A phenylalanine on a strand of the target, a fimbrial protein, lay beneath the helix of a 93-residue minibinder, in a site that mixed hydrophobic side chains with accessible backbone. Every structure and outcome described here was computed, and none was measured.

Target sequence: MVMPQGLQCWDDNGRVAVDLSDYAIRYMGNLSVSLASGETQKNFAFAGATQDGSFATIVSTGPTVNEYFCRAYNGGITLYYLPSKGSAAITLNVEVYNFQ

Starting binder sequence: GNLSVSLSIEVDLGTGRAKIKDKNGNVLLDASMEMEYDDEDDPTLYVTMNFTKFGKKFDVTLEDVDPDLAKMIRDEMLKQFRGEIFMAMKELQ

Here is the predicted structure of the unmutated complex.
Amino acid sequence: MVMPQGLQCWDDNGRVAVDLSDYAIRYMGNLSVSLASGETQKNFAFAGATQDGSFATIVSTGPTVNEYFCRAYNGGITLYYLPSKGSAAITLNVEVYNFQ
Amino acid sequence: GNLSVSLSIEVDLGTGRAKIKDKNGNVLLDASMEMEYDDEDDPTLYVTMNFTKFGKKFDVTLEDVDPDLAKMIRDEMLKQFRGEIFMAMKELQ
């Protein structure tokens, strides 16, 4: 059996930023998220999401999609569009992952 | 398993580069994150995240960004960058 190799990286505060000896990451599911025309942020509930232990990634493709991002908070995710005062209405599909 | 791993992360600047290849030279992850915050005349945040498998994830220039908002974006993007690395490494097990 070949043992997994580990790699550690530390941030400027001396905390482990990446520890490759422990790949604890779990797909939690997906959800459809949307902003109405002119909206710049909106919260979407997602059970099990935490600010420090979760991330959400946009899996939709299309024009302007790379101008949006998601932030995990305790209990859900927030969809942001910050480059302007808002865009046309959009619906995006996101996947949620936990570091456990 | 033998891997070729090249990893560079600069947390305070919001930059990072990760390249992971398997023993046959196949690229499993080629990822970069770049963020620059220029607060001298017009506080502007430049952000790009690129992943070989998923393309650009966030690619914007944001004007009138105060430092607290810039920090929030940086922290979340670093978390997402770490997450993408973990997913790539898990595929090797």
């Amino acid at each position: 059996m070949v043992m997994p190799q580990g790699l550690q990286c530390w941030d400027d505060n001396g905390r482990v930023a990446v520890d490759l000896s422990d790949y604890a990451i779990r797909y939690m599911g997906n959800l459809s998220v949307s902003l109405a025309s002119g909206e710049t942020q909106k919260n979407f509930a997602f059970a099990g999401a935490t600010q420090d232990g979760s991330f959400a990634t946009i899996v939709s493709t299309g024009p302007t999609v790379n101008e949006y991002f998601c932030r995990a908070y305790n209990g859900g995710i927030t969809l942001y569009y910050l480059p302007s005062k808002g865009s046309a209405a959009i619906t995006l599909n996101v996947e949620v992952y936990n570091f456990q | 398993g033998n891997l070729s791993v090249s990893l560079s992360i600069e947390v305070d600047l919001g930059t990072g580069r990760a390249k992971i290849k398997d023993k046959n030279g196949n690229v499993l992850l080629d990822a970069s994150m770049e963020m620059e915050y220029d607060d001298e005349d017009d506080p502007t945040l430049y952000v790009t995240m690129n992943f070989t498998k998923f393309g650009k994830k966030f690619d914007v220039t944001l004007e009138d960004v105060d430092p607290d908002l810039a920090k929030m974006i940086r922290d979340e993007m670093l978390k997402q960058f770490r997450g993408e690395i973990f997913m790539a490494m898990k595929e090797l097990q």

That phenylalanine, target Phe55, touched Lys79, Gln80 and Met87 of the binder's helix. Binder Glu76, Lys79, Gln80 and Lys90 hydrogen-bonded to the target backbone, while binder Phe86 sat among target Val18, Leu20, Ile25 and Phe99. From the binder's fifth strand, Phe58 reached target Asn66 and Leu62 reached target Leu82. All swaps below were in the binder, each made on the running best and compared with it.

The first design changed arginine 82 to serine and was predicted to bind worse than the start. This helix arginine had only grazed target Val18 and Phe99, and serine made no lasting contact. The binder shifted, gaining a hydrogen bond from its Glu84 to target Thr57. These small changes did not clearly explain the loss.

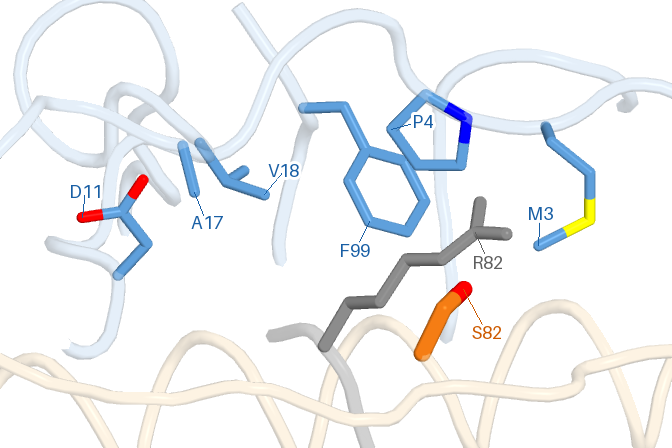
Arginine 82 to serine near target Val18 and Phe99, with the old side chain in gray, the new one in orange and target residues in blue. In every panel, a dashed line is a polar contact in that particular model; a bond that most other predictions lack is treated as absent in the text.

Swapping glutamate 76 to methionine and phenylalanine 86 to isoleucine was computed to be highly unfavorable. Glu76 had rested against target Arg71 and bonded to the backbone of target Ala72, while Phe86 had covered the hydrophobic patch around target Ile25. With both helix residues replaced, the binder could not be placed reliably, and either swap could have been responsible.

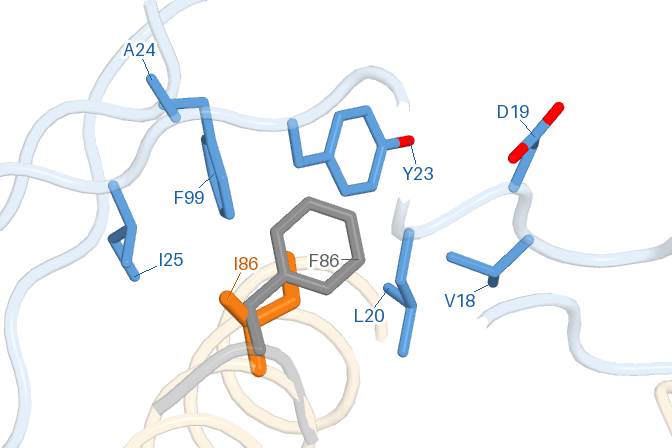
Phenylalanine 86 to isoleucine, with target Val18, Leu20, Ile25 and Phe99.

A design combining isoleucine 9 to leucine with methionine 89 to tyrosine underperformed in silico. Position 9, on the first strand, had no stable contact in either form. Near the end of the helix, Met89 had touched target Tyr23, whereas the new tyrosine met target Leu20. The binder moved, and its Lys90 lost the bond to the backbone of target Ile25.

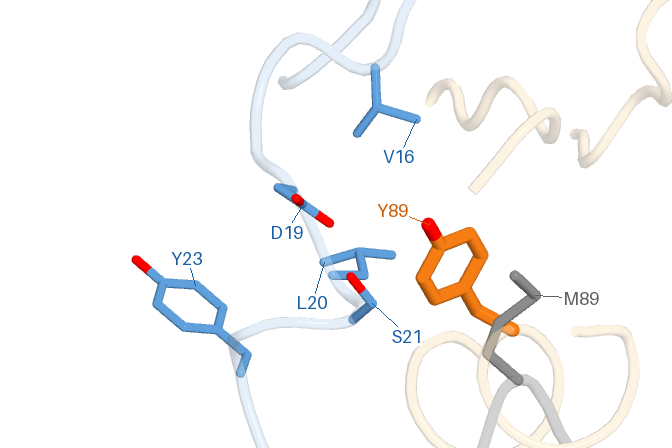
Methionine 89 to tyrosine, with target Asp19, Leu20 and Tyr23.

On its own, methionine 89 to tyrosine was predicted to destabilize the complex greatly. No dependable binding arrangement emerged. A rigid ring may suit this spot less than flexible methionine, although the contacts did not reveal why the penalty was milder alongside binder Leu9.

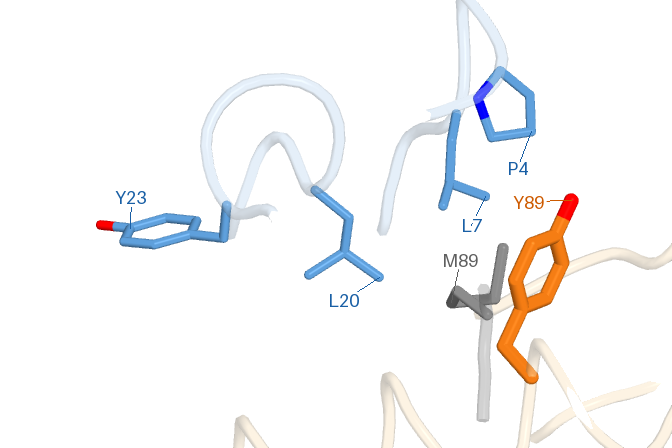
Methionine 89 to tyrosine, with target Pro4, Leu7, Leu20 and Tyr23.

Changing glycine 83 to aspartate was expected to reduce affinity sharply. The helix glycine had lain just within reach of target Ile25, Phe55 and Phe99, and with aspartate the docking became uncertain. There was probably little room for a side chain, especially a charged one facing nonpolar groups.

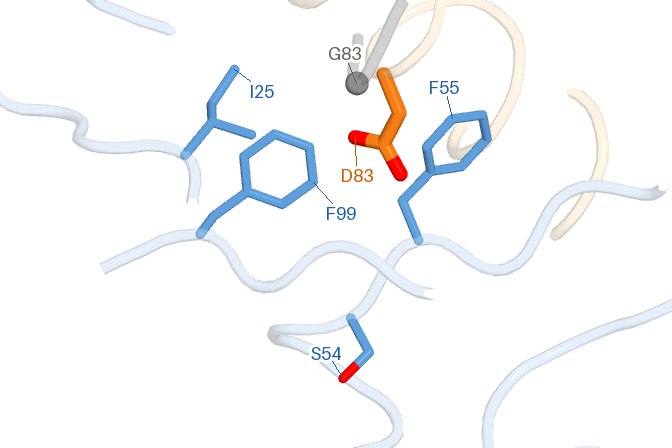
Glycine 83 to aspartate, with target Ile25, Phe55 and Phe99.

The swap of glutamate 84 to isoleucine was predicted to stabilize the complex, and this design became the running best. Glutamate had only brushed target Phe55 and Thr57, but isoleucine settled against the Phe55 ring, plausibly a better partner for a hydrocarbon than for a carboxylate. Elsewhere on the helix, Met89 gained contact with target Leu7 and Glu76 lost its bond to target Ala72.

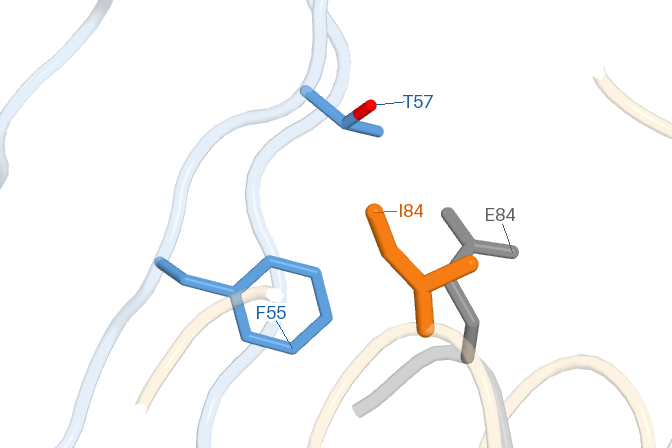
Glutamate 84 to isoleucine, with target Phe55 and Thr57.

With glutamate 76 to histidine and glutamine 80 to arginine, the next design was predicted to bind far worse. Glu76 had lain against target Phe69 and Arg71, and Gln80 had touched target Phe55 while bonding to the backbone of target Cys70. The new binder had no reliable placement. A more positive surface near target Arg71 may have contributed, but the swaps were not tested separately.

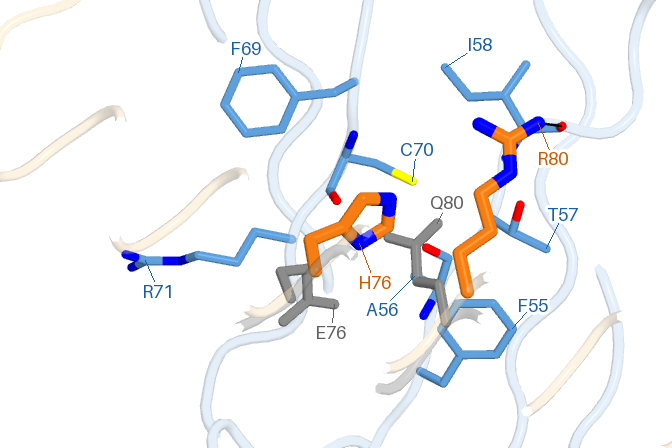
Glutamate 76 to histidine and glutamine 80 to arginine, with target Phe55, Phe69, Cys70 and Arg71.

Leucine 69 to glutamate underperformed badly in silico. Neither side chain at this helix position held a target contact, yet the binder shifted. Its Met87 gained target Phe55, while its fifth strand lost the Asp59 backbone bond to target Asn66, the Val60 contact with target Glu67 and the Leu62 contact with target Pro83. The leucine may have supported that strand from within the binder.

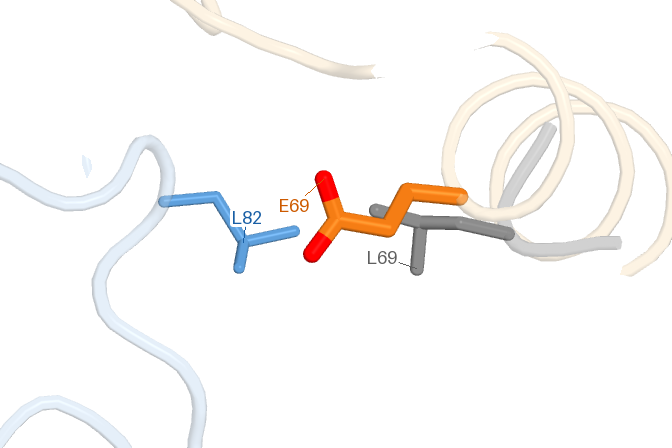
Leucine 69 to glutamate, with target Leu82.

Shortening glutamate 10 to aspartate was computed to be unfavorable. This first-strand position made no persistent contact before or after. The binder nevertheless moved, and its fifth strand lost contacts with target Asn66, Glu67 and Tyr68, for no evident local reason.

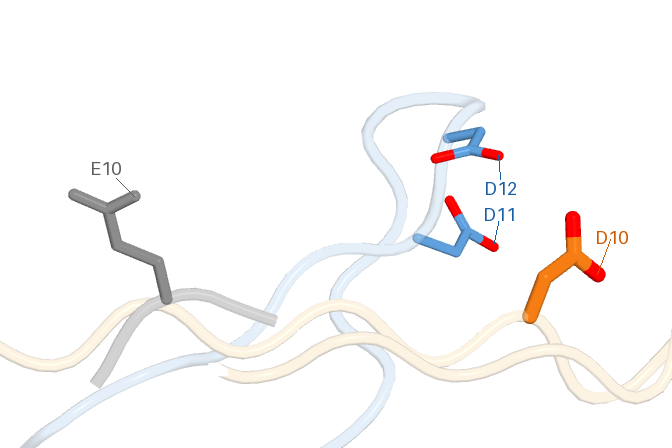
Glutamate 10 to aspartate near target Asp11 and Asp12, with the old binder overlaid on the new pose.

Together, phenylalanine 58 to leucine and phenylalanine 86 to arginine were expected to reduce affinity greatly. On the fifth strand, Phe58 had spanned target Glu67, Tyr68 and Phe69, whereas leucine touched target Phe69 and Leu82. Arg86 kept target Tyr23, Ile25 and Phe99 but lost Leu20. A charge in that hydrophobic patch was plausibly costly, though its share of the effect was unknown.

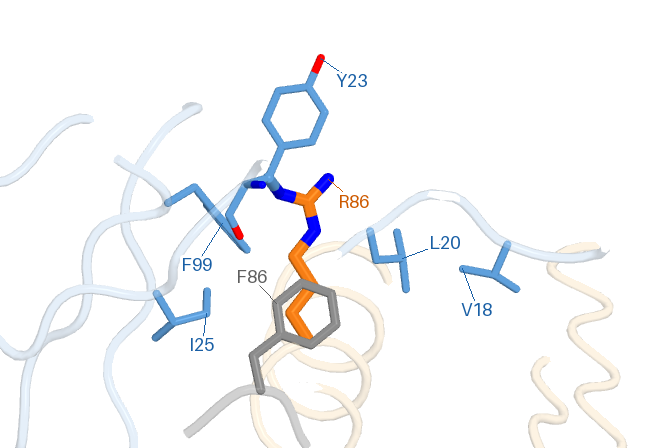
Phenylalanine 86 to arginine, with target Leu20, Tyr23, Ile25 and Phe99.

Lysine 79 to glutamine was predicted to destabilize the complex severely. From the helix, lysine had bonded to the backbone of target Gln51 and Ser54 and lain along target Ser54 and Phe99. Glutamine left the binding mode unresolved, perhaps because a shorter, neutral side chain could not serve the same carbonyls.

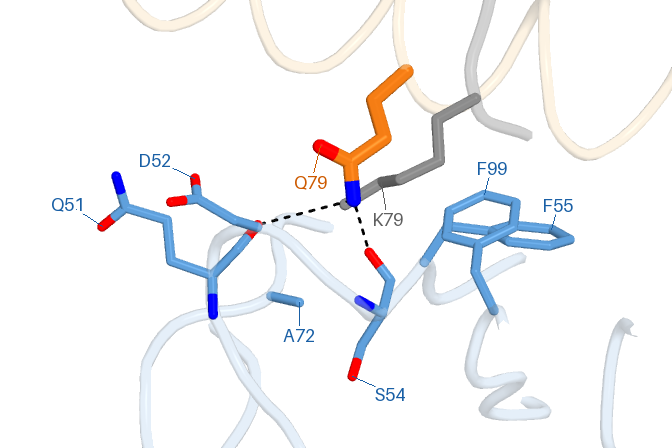
Lysine 79 to glutamine, with target Gln51, Ser54 and Phe99.

The design carrying glutamate 76 to aspartate was predicted to bind much worse. Aspartate still touched target Phe69 and Arg71 and even formed a salt bridge with the arginine. However, the binder shifted and its Met72 left target Phe69. The longer reach of glutamate may have mattered more than the added ion pair.

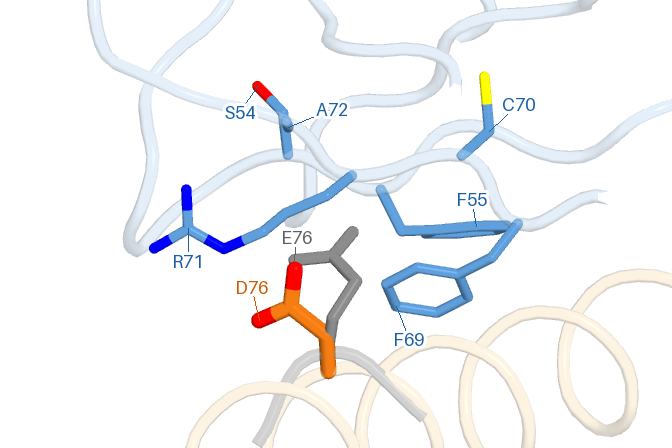
Glutamate 76 to aspartate, with target Phe69, Arg71 and Ala72.

Trimming leucine 62 to valine was computed to be strongly unfavorable. Leucine had reached both Leu82 and Pro83 in a target loop, and valine kept only Leu82. As the binder moved, its Phe58 lost target Tyr68 and Phe69 and its Asp59 lost the bond to target Asn66, suggesting that leucine helped seat the whole fifth strand.

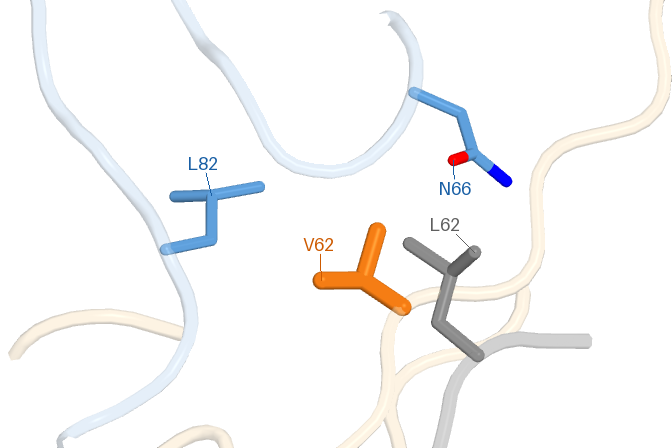
Leucine 62 to valine near target Asn66 and Leu82, with the old binder overlaid on the new pose.

Phenylalanine 58 to tyrosine underperformed by a wide margin in silico. Where phenylalanine had pressed against target Glu67, Tyr68 and Phe69, tyrosine only skimmed target Asn66 and Tyr68. The displaced binder gained hydrogen bonds to target Ser84 and Ala72 but lost its backbone pairing with target Asn66. The added hydroxyl was apparently hard to accommodate.

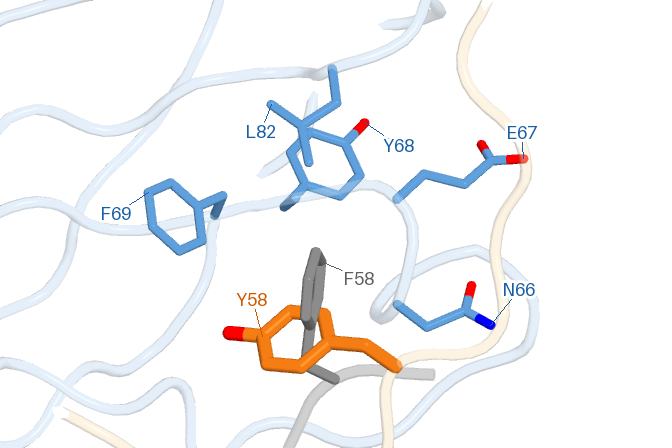
Phenylalanine 58 to tyrosine, with target Asn66, Glu67, Tyr68 and Phe69.

Pairing leucine 13 to proline with phenylalanine 86 to leucine was expected to enhance affinity, and both swaps joined Ile84 in the running best. Position 13, in a loop, had no stable target contact either way. Leu86 gave up target Tyr23 but kept Leu20, Ile25 and Phe99, and binder Glu76 regained its bond to target Ala72. Proline may have stiffened the loop, or leucine may have fitted the patch better, but neither effect was isolated.

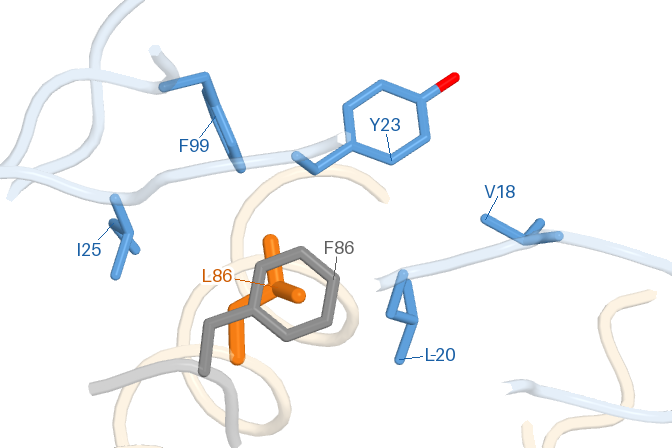
Phenylalanine 86 to leucine, with target Leu20, Tyr23, Ile25 and Phe99.

After valine 65 to leucine, the design was predicted to bind far worse. This loop position held no target contact in either form, but the binder shifted. Its helix gained contacts with target Val18, Ile25 and Phe55, while its Phe58 lost target Glu67, Tyr68 and Phe69. The larger side chain may have disturbed the binder's own packing.

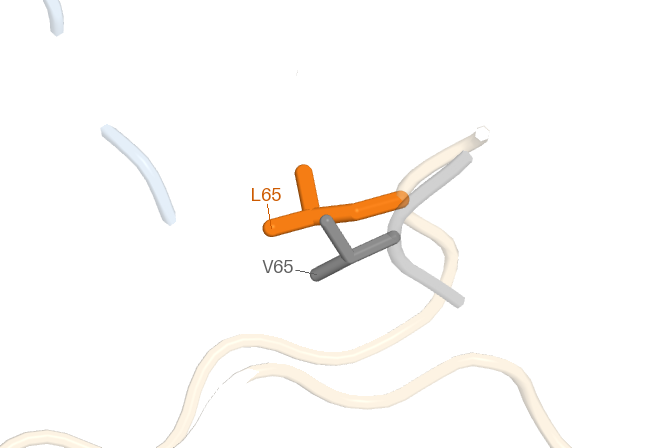
Valine 65 to leucine, with the old binder overlaid on the new pose and no target residue near enough to draw.

Valine 60 to leucine was computed to be favorable and was kept. On the fifth strand, valine had touched only target Glu67, while the longer leucine also reached target Phe69. Binder Glu63 gained a hydrogen bond to target Ser84. These gains seemingly outweighed binder Phe58 losing target Glu67 and Tyr68, and binder Met72 losing target Phe69.

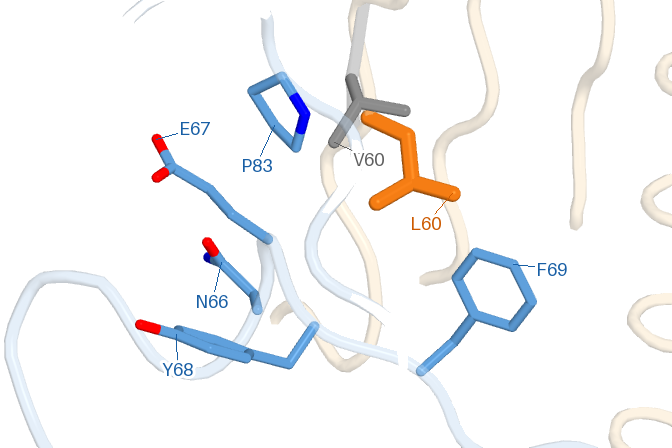
Valine 60 to leucine, with target Glu67, Phe69 and Pro83.

That design was the best overall, carrying leucine 13 to proline, valine 60 to leucine, glutamate 84 to isoleucine and phenylalanine 86 to leucine. It far outperformed the start in silico, and its interface was predicted with confidence.

Final binder sequence: GNLSVSLSIEVDPGTGRAKIKDKNGNVLLDASMEMEYDDEDDPTLYVTMNFTKFGKKFDLTLEDVDPDLAKMIRDEMLKQFRGIILMAMKELQ

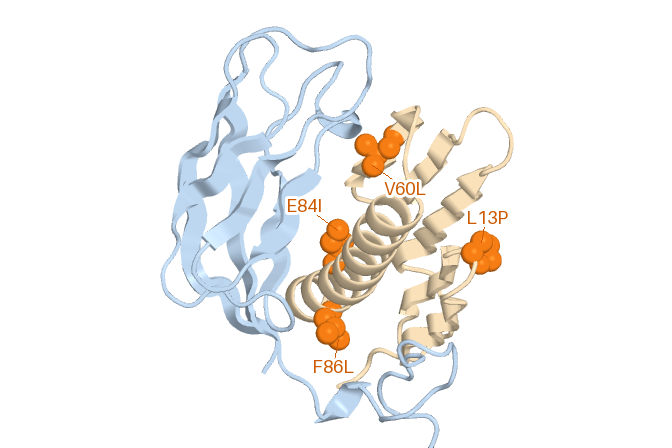
The final complex, with the target in pale blue, the binder in pale orange and side chains that differ from the start as orange spheres.

For this target, the predictions favored hydrophobic packing from both the helix and the fifth strand. Binder Phe58, Leu60, Ile73 and Met77 gathered around target Phe69, and binder Leu62 covered target Leu82 and Pro83. Farther along the helix, the preferred set was glycine at 83, a nonpolar residue such as leucine at 86, methionine at 89 and isoleucine at 84, although that isoleucine's contact with target Phe55 did not persist in the final model. The favored polar residues had reach: binder Lys79 and Gln80 for bonding to the target backbone, and binder Glu76 for lying against target Arg71.

The predictions disfavored shorter side chains at binder positions 62, 76 and 79, tyrosine at 58 or 89, and an acidic residue at 69 or 83, with less direct evidence against arginine at 80 or 86. They also favored keeping binder Glu10, Val65 and Arg82, where swaps moved the whole binder even though these residues had little or no contact with the target.